Scientist: Which surface of this archaeal thioredoxin-like fold domain-containing protein does our nanobody cover?

The target is: MRVSNDVLREIEITFFFTPDCESCEEVYEFIEENLERISTEIGVKVTLKPIEVFSHLSIAEELGIVAVPSILIGKRMIIGSKEKSELIDEIKEAIKEVVESE

The starting nanobody is: QVQLQESGGGLVQAGGSLRLSCAASGRTDSISLVAWFRQTPGKEREFVAAIILSSGSTLYADSVKGRLTISRGNAKNTVSLQMNVLKPDDTAVYYCAALGKGAVPEPLYWGQGTQVTVSS

Colleague: It covers a helical patch around target F54, L57 and E61, the stretch from T18 to S23, and loops around V66 and G80. The binder's framework meets the helical patch, CDR1 and CDR2 reach target P19 and D20, and CDR3 pairs with the backbone of target V66 and V68. Numbering is sequential along each chain, not by antibody convention. Every structure and binding verdict here comes from computation, not experiment.

Scientist: The first step combines L59F and P107G. Binder L59, in CDR2, rests on target P19, while P107, in CDR3, grazes target V66 and A67. What happens?

Colleague: Predicted binding is much weaker, so the starting design remains the incumbent, our best so far. The variant has no reliable placement on the target. Glycine may loosen CDR3, but either edit could be responsible.

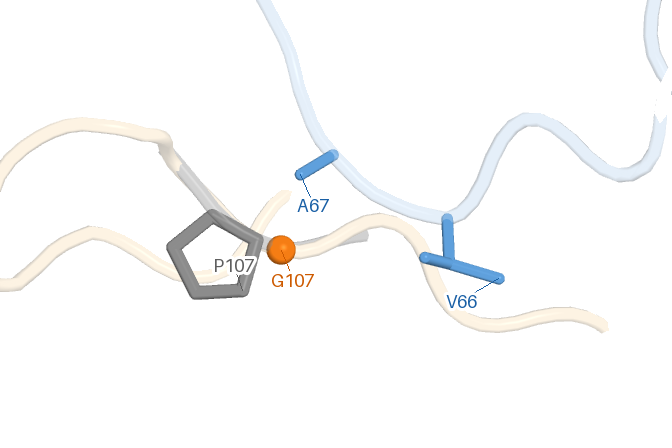
P107G beside target V66 and A67, with the old side chain gray, the new one orange and target residues blue. The close-ups each come from a single predicted structure, whose polar contacts are dashed; the description keeps to bonds found in a majority of the models.

Scientist: What about L99V, at a CDR3 leucine that touches target C21?

Colleague: It is predicted to weaken binding. The bound arrangement becomes uncertain, so I can only suggest that the shorter valine fails to reach the target.

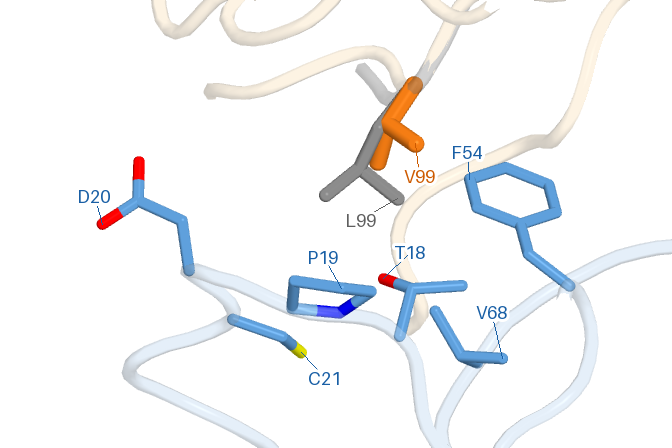
L99V with target T18, C21, F54 and V68.

Scientist: L33F and A103E come together. In CDR1, L33 contacts target P19 and F54; in CDR3, A103 brushes target S23.

Colleague: The pair is expected to reduce affinity greatly, and no dependable complex emerges. Crowding by the ring or an awkwardly placed charge could explain it.

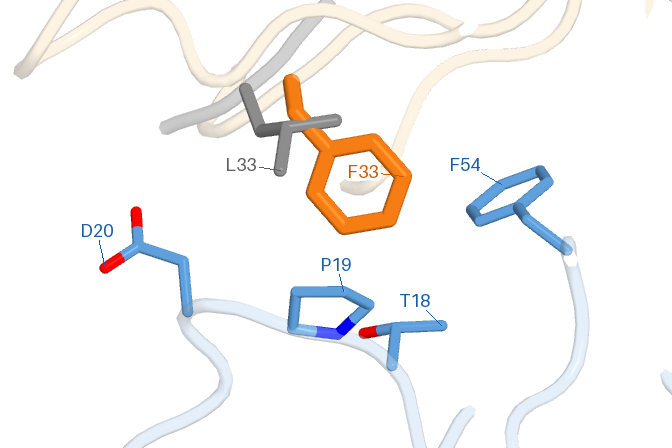
L33F near target P19, D20 and F54.

Scientist: How do E106L and L108F fare? Binder E106 touches target C21, hydrogen-bonds to S23 and pairs with the V68 backbone. Binder L108 lies against target V66 and pairs with its backbone.

Colleague: Predicted binding is about the same, and the incumbent stays. L106 keeps only the backbone bond, whereas F108 keeps its own and spreads over target T18, V53, V66, A67 and V68. Neighboring contacts shift too. Gains in this largely nonpolar patch may offset the losses at binder position 106.

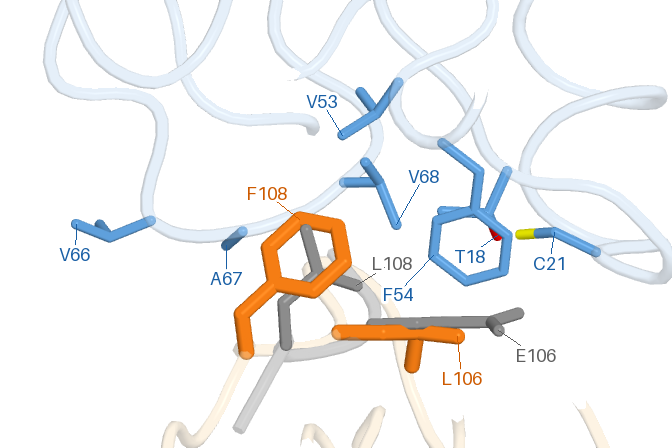
L108F and E106L among target T18, C21, V53, V66 and V68.

Scientist: Then come L33M, L59H, P107G and L108Y. The original L33 meets target P19 and F54, L59 meets P19, and P107 and L108 lie along the target's V66 loop.

Colleague: Together they are predicted to weaken binding sharply, leaving no trustworthy contacts to inspect. P107G is again a suspect, but its effect is not isolated.

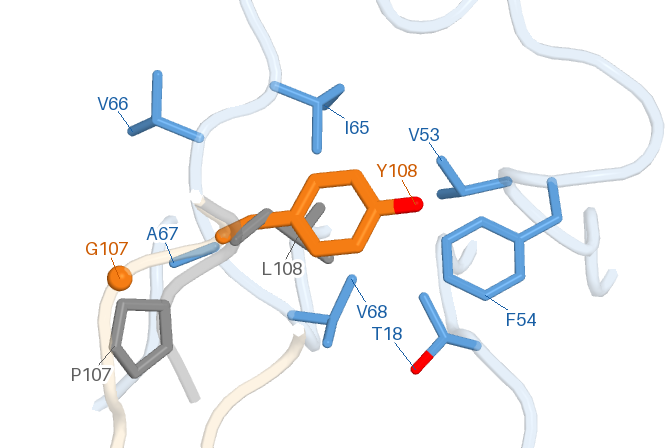
L108Y and P107G overlaid on the incumbent's pose, near target V53, V66 and A67.

Scientist: And I52R with E106A? I52, in CDR2, sits against target D20, and E106 engages target C21, S23 and V68.

Colleague: Predicted binding is far weaker, with no settled position for the binder. Arginine near aspartate sounds attractive, but it may not fit, and alanine cannot supply glutamate's side-chain hydrogen bonds.

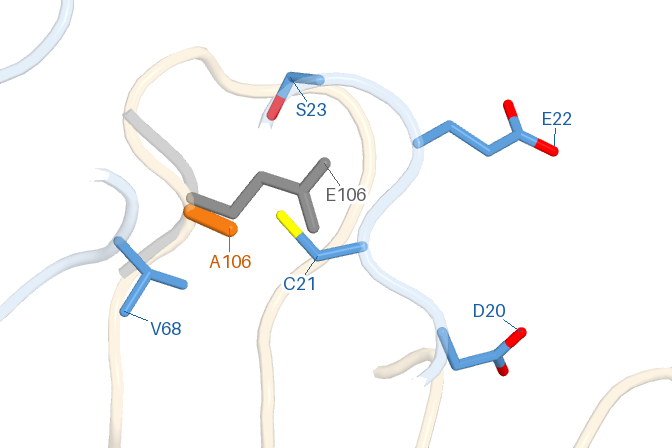
E106A beside target C21, E22, S23 and V68.

Scientist: V104A changes the CDR3 valine resting on target S23. What follows?

Colleague: That is expected to reduce affinity. A104 only skims target S23, P69 and G80, while binder L59 loses target P19 and binder P105 loses target V68. Alanine probably covers too little surface here.

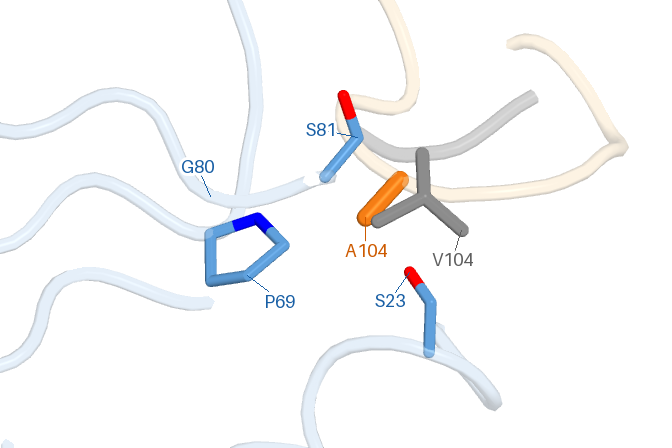
V104A with target S23, P69, G80 and S81.

Scientist: This step pairs V104Y with P105N. V104 touches target S23, and P105 nestles against target A67, V68, I79 and G80.

Colleague: Predicted binding is stronger, and both edits enter the incumbent. Y104 reaches target S81 and K82, N105 retains only A67, and binder E106 adds a hydrogen bond to the target's E22 backbone. Binder L99 and L108 lose their packing against target C21 and V66, respectively. Tyrosine's reach may outweigh those losses, though the credit belongs to the pair.

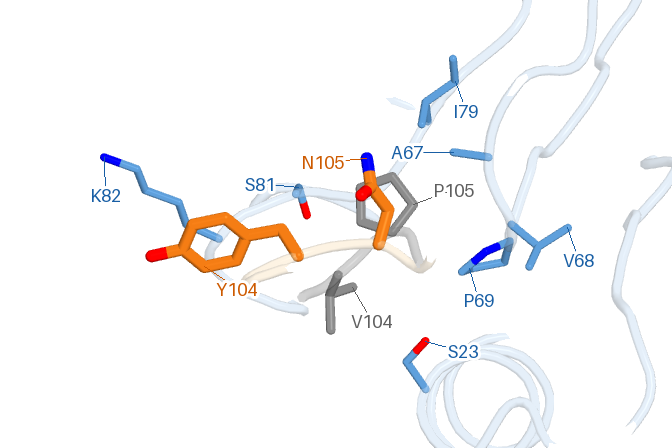
P105N and V104Y near target S23, A67, S81 and K82.

Scientist: What does E106Y do alone? The glutamate now touches target C21 and hydrogen-bonds with E22, S23 and V68.

Colleague: It is predicted to strengthen binding and is carried forward. Y106 gives up the bonds to target S23, keeps those to the E22 and V68 backbones, and lies against both C21 and V68. Binder L99 also picks up target T18. The ring plausibly suits these nonpolar neighbors better than a charge does, while still allowing hydrogen bonding.

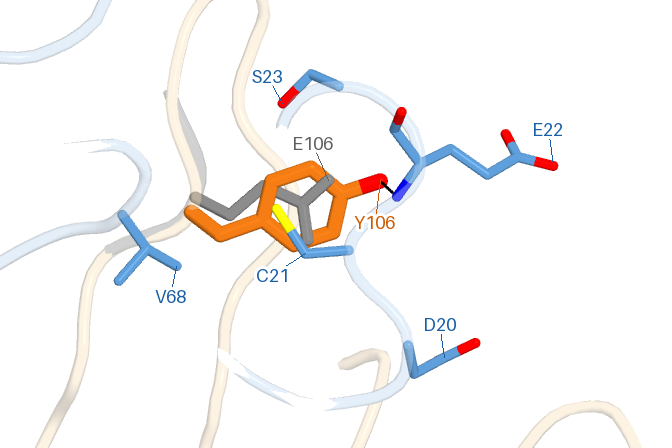
E106Y among target C21, E22, S23 and V68.

Scientist: Now I52T and N105S, where the old residues contact target D20 and A67, respectively?

Colleague: Expected affinity is essentially unchanged, so neither is adopted. T52 still meets target D20, S105 lightly brushes target A67, V68 and G80, and binder L59 loses target P19. Both positions seem to tolerate a small polar residue.

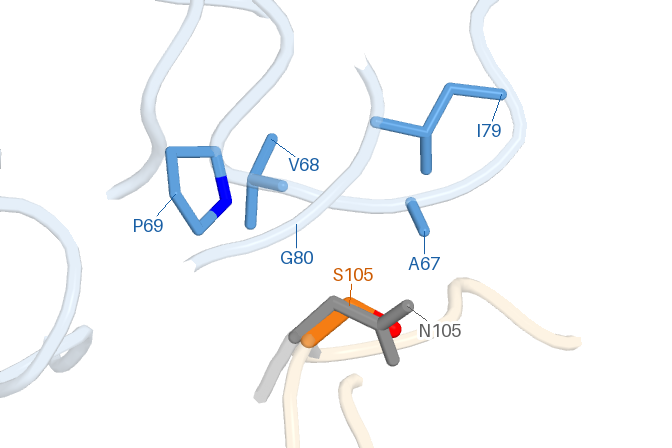
N105S beside target A67, V68 and G80.

Scientist: Consider S32H, N105S, P107Y and L108F. S32, in CDR1, grazes target D20, N105 touches target A67, P107 skims target V66 and A67, and L108 holds its backbone bond to target V66.

Colleague: This set is expected to enhance affinity and becomes the incumbent. H32 hydrogen-bonds to the side chain and backbone of target D20. Y107 settles on target A67, and F108 covers target T18, V53 and V66 through V68, keeping the backbone bond. S105 makes only glancing contacts, binder L33 loses target P19, and Y106 loses its packing against target V68. The added polar bonds and aromatic coverage may both help, but this step cannot separate them.

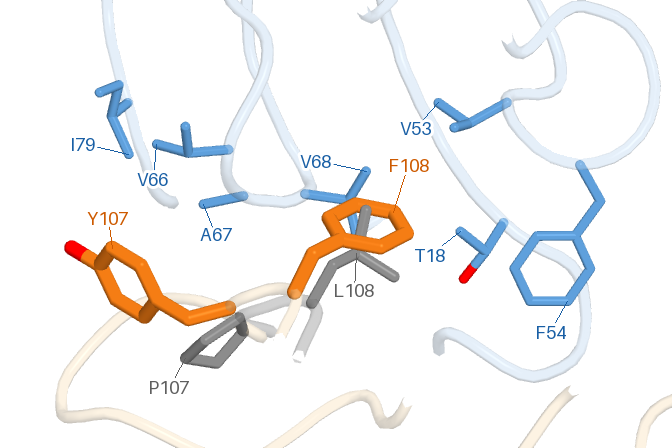
L108F and P107Y with target T18, V53, V66, A67 and V68.

Scientist: What if Y107L and F108L replace those rings, one on target A67 and the other across the patch around target V53 and V66?

Colleague: Predicted binding is weaker, so the rings stay. L107 hardly reaches target V66 and A67, and L108 engages only V66, although binder A35 gains contact with target F54. Being hydrophobic is apparently not enough: at least one of these positions seems to benefit from a broad ring.

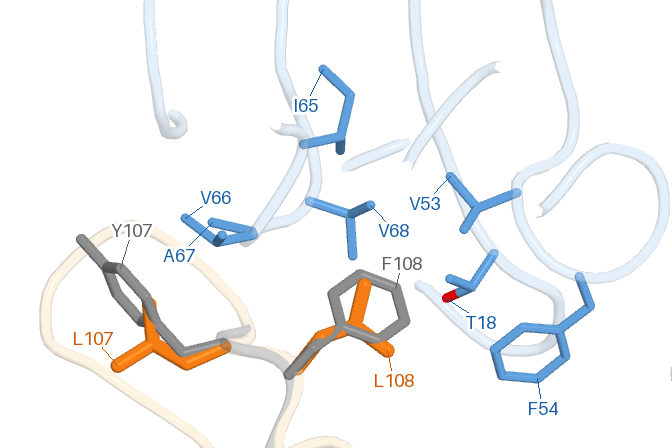
F108L and Y107L near target T18, V53, V66 and A67.

Scientist: H32R exchanges the histidine that hydrogen-bonds to target D20 for arginine. How does it compare?

Colleague: It is predicted to weaken binding greatly. R32 makes no consistent contact with the target, despite a charge complementary to D20. Histidine's compact shape probably places its hydrogen-bonding groups where the longer arginine cannot.

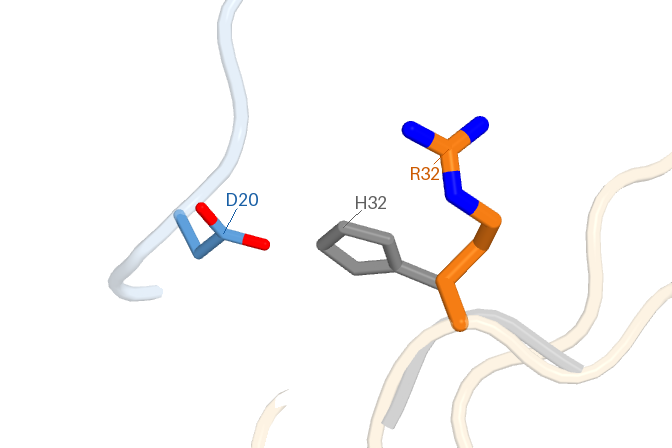
H32R beside target D20.

Scientist: Next are Y104Q, S105P, Y106F and Y107K. In the incumbent, Y104 lies on target G80 and S81, its backbone hydrogen-bonding to S81. S105 brushes the target's A67 and G80 loops, Y106 touches target C21 and pairs with the V68 backbone, and Y107 covers target A67.

Colleague: They are expected to reduce affinity severely, and the binder's placement is unresolved. Removing the rings at binder positions 104 and 107 may cost packing, but the role of the Y106 hydroxyl remains unknown.

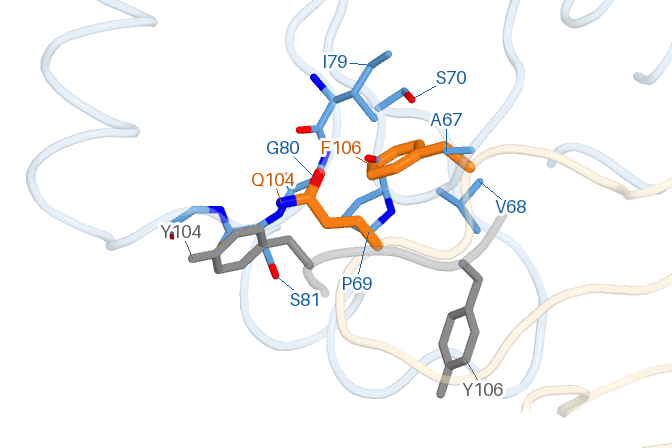
Y106F and Y104Q overlaid on the incumbent's pose, near target V68, G80 and S81.

Scientist: What about I52T with G100A? I52 rests against target D20, while G100, in CDR3, has no lasting target contact.

Colleague: Predicted binding holds about level, and the incumbent stands. T52 gains a hydrogen bond to target D20 as binder H32 loses its bond to that side chain, perhaps an even trade. A100 still makes no persistent contact. Binder L99 and Y107 add contacts with target F54 and V66, respectively, without evident benefit.

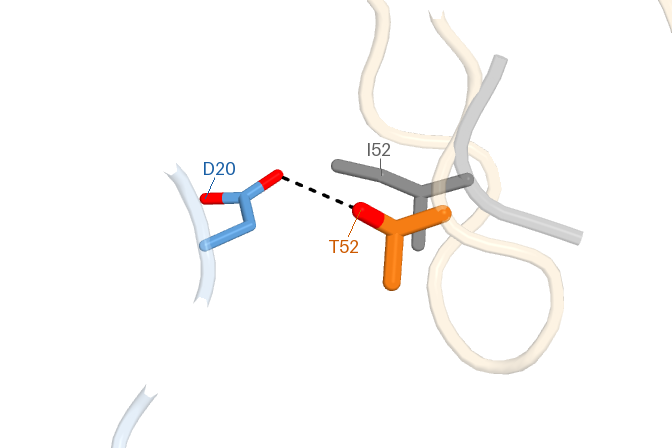
I52T beside target D20.

Scientist: Take I52V, Y104W, Y107M and F108Y. In that order, the old residues meet target D20, G80 and S81, A67, and the patch around V53 and V66.

Colleague: Predicted binding is much weaker, and there is no credible arrangement to examine. A hydroxyl at binder position 108 might be costly in nonpolar surroundings, but the other edits could matter as much.

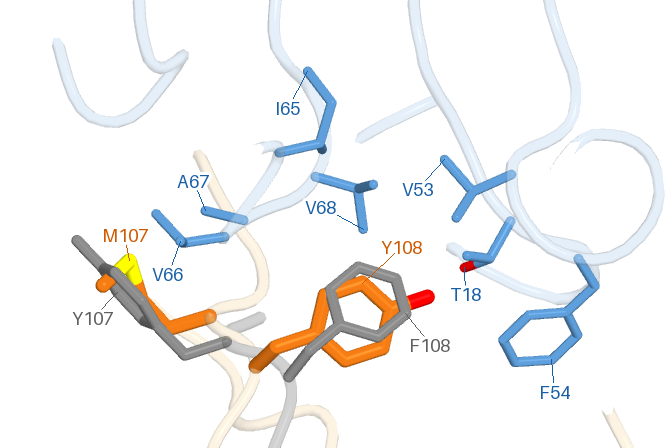
F108Y and Y107M with target T18, V53, V66 and A67.

Scientist: And L99N, S105M, Y106D and F108T? L99 touches target T18, S105 skims the target's A67 and G80 loops, Y106 engages target C21 and V68, and F108 covers the patch around target V53.

Colleague: These are predicted to weaken binding drastically, with the bound geometry left uncertain. Replacing leucine and the rings with small polar or charged groups likely strips away much of CDR3's nonpolar contact surface.

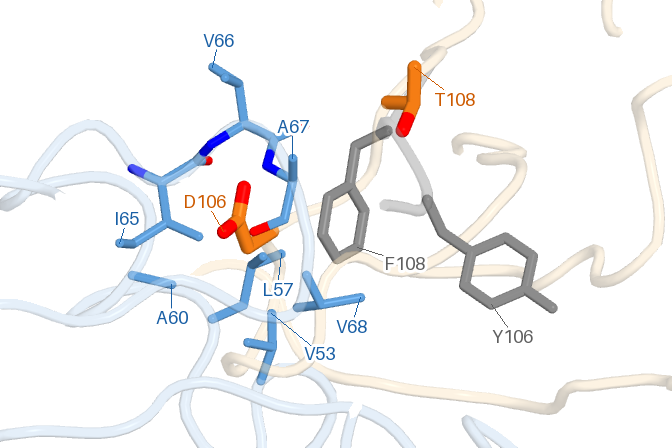
F108T and Y106D overlaid on the incumbent's pose, near target V53, V66 and V68.

Scientist: Which design comes out best overall?

Colleague: The one carrying S32H, V104Y, P105S, E106Y, P107Y and L108F, with position 105 passing through asparagine on the way. Its predicted binding is far stronger than the starting design's, and its interface is modelled with confidence.

Its sequence is: QVQLQESGGGLVQAGGSLRLSCAASGRTDSIHLVAWFRQTPGKEREFVAAIILSSGSTLYADSVKGRLTISRGNAKNTVSLQMNVLKPDDTAVYYCAALGKGAYSYYFYWGQGTQVTVSS

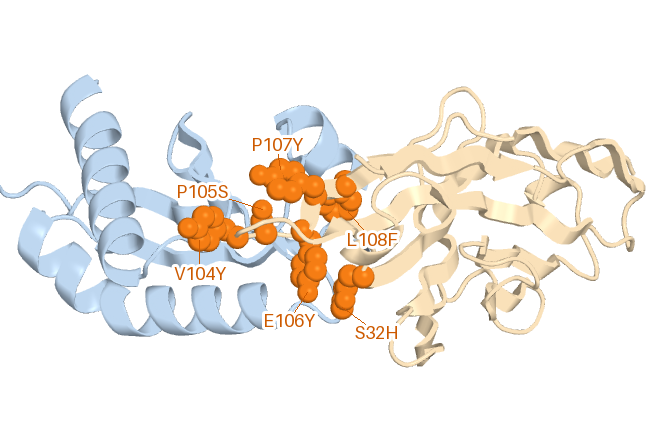
The whole final complex, with the target pale blue, the binder pale orange and side chains that differ from the start as orange spheres.

Scientist: So what does this target want from a binder?

Colleague: The predictions favor an aromatic CDR3 that hydrogen-bonds along the target's backbone: Y104 at target G80 and S81, Y106 at target C21 and V68, and F108 across target T18, V53 and V66 through V68, with Y107 resting on target A67. Of these, only Y106 has its gain isolated by a single edit. They also favor histidine at binder position 32, facing target D20, and leucine at 99, while 52 and 105 appear to accept small polar residues.

On the helical patch, binder L33, F37, F47 and W110 provide hydrophobic cover for target F54 and L57. Binder E44 hydrogen-bonds to target S58, and binder R45 forms a salt bridge with target E61, though no step tests these framework residues.

The predictions argue against arginine at binder position 32, shortening 99 or 104, and exchanging the rings at both 107 and 108 for leucine. Glycine at 107, polar groups at 108 and replacements for L33 also look risky, although that evidence comes only from combined edits.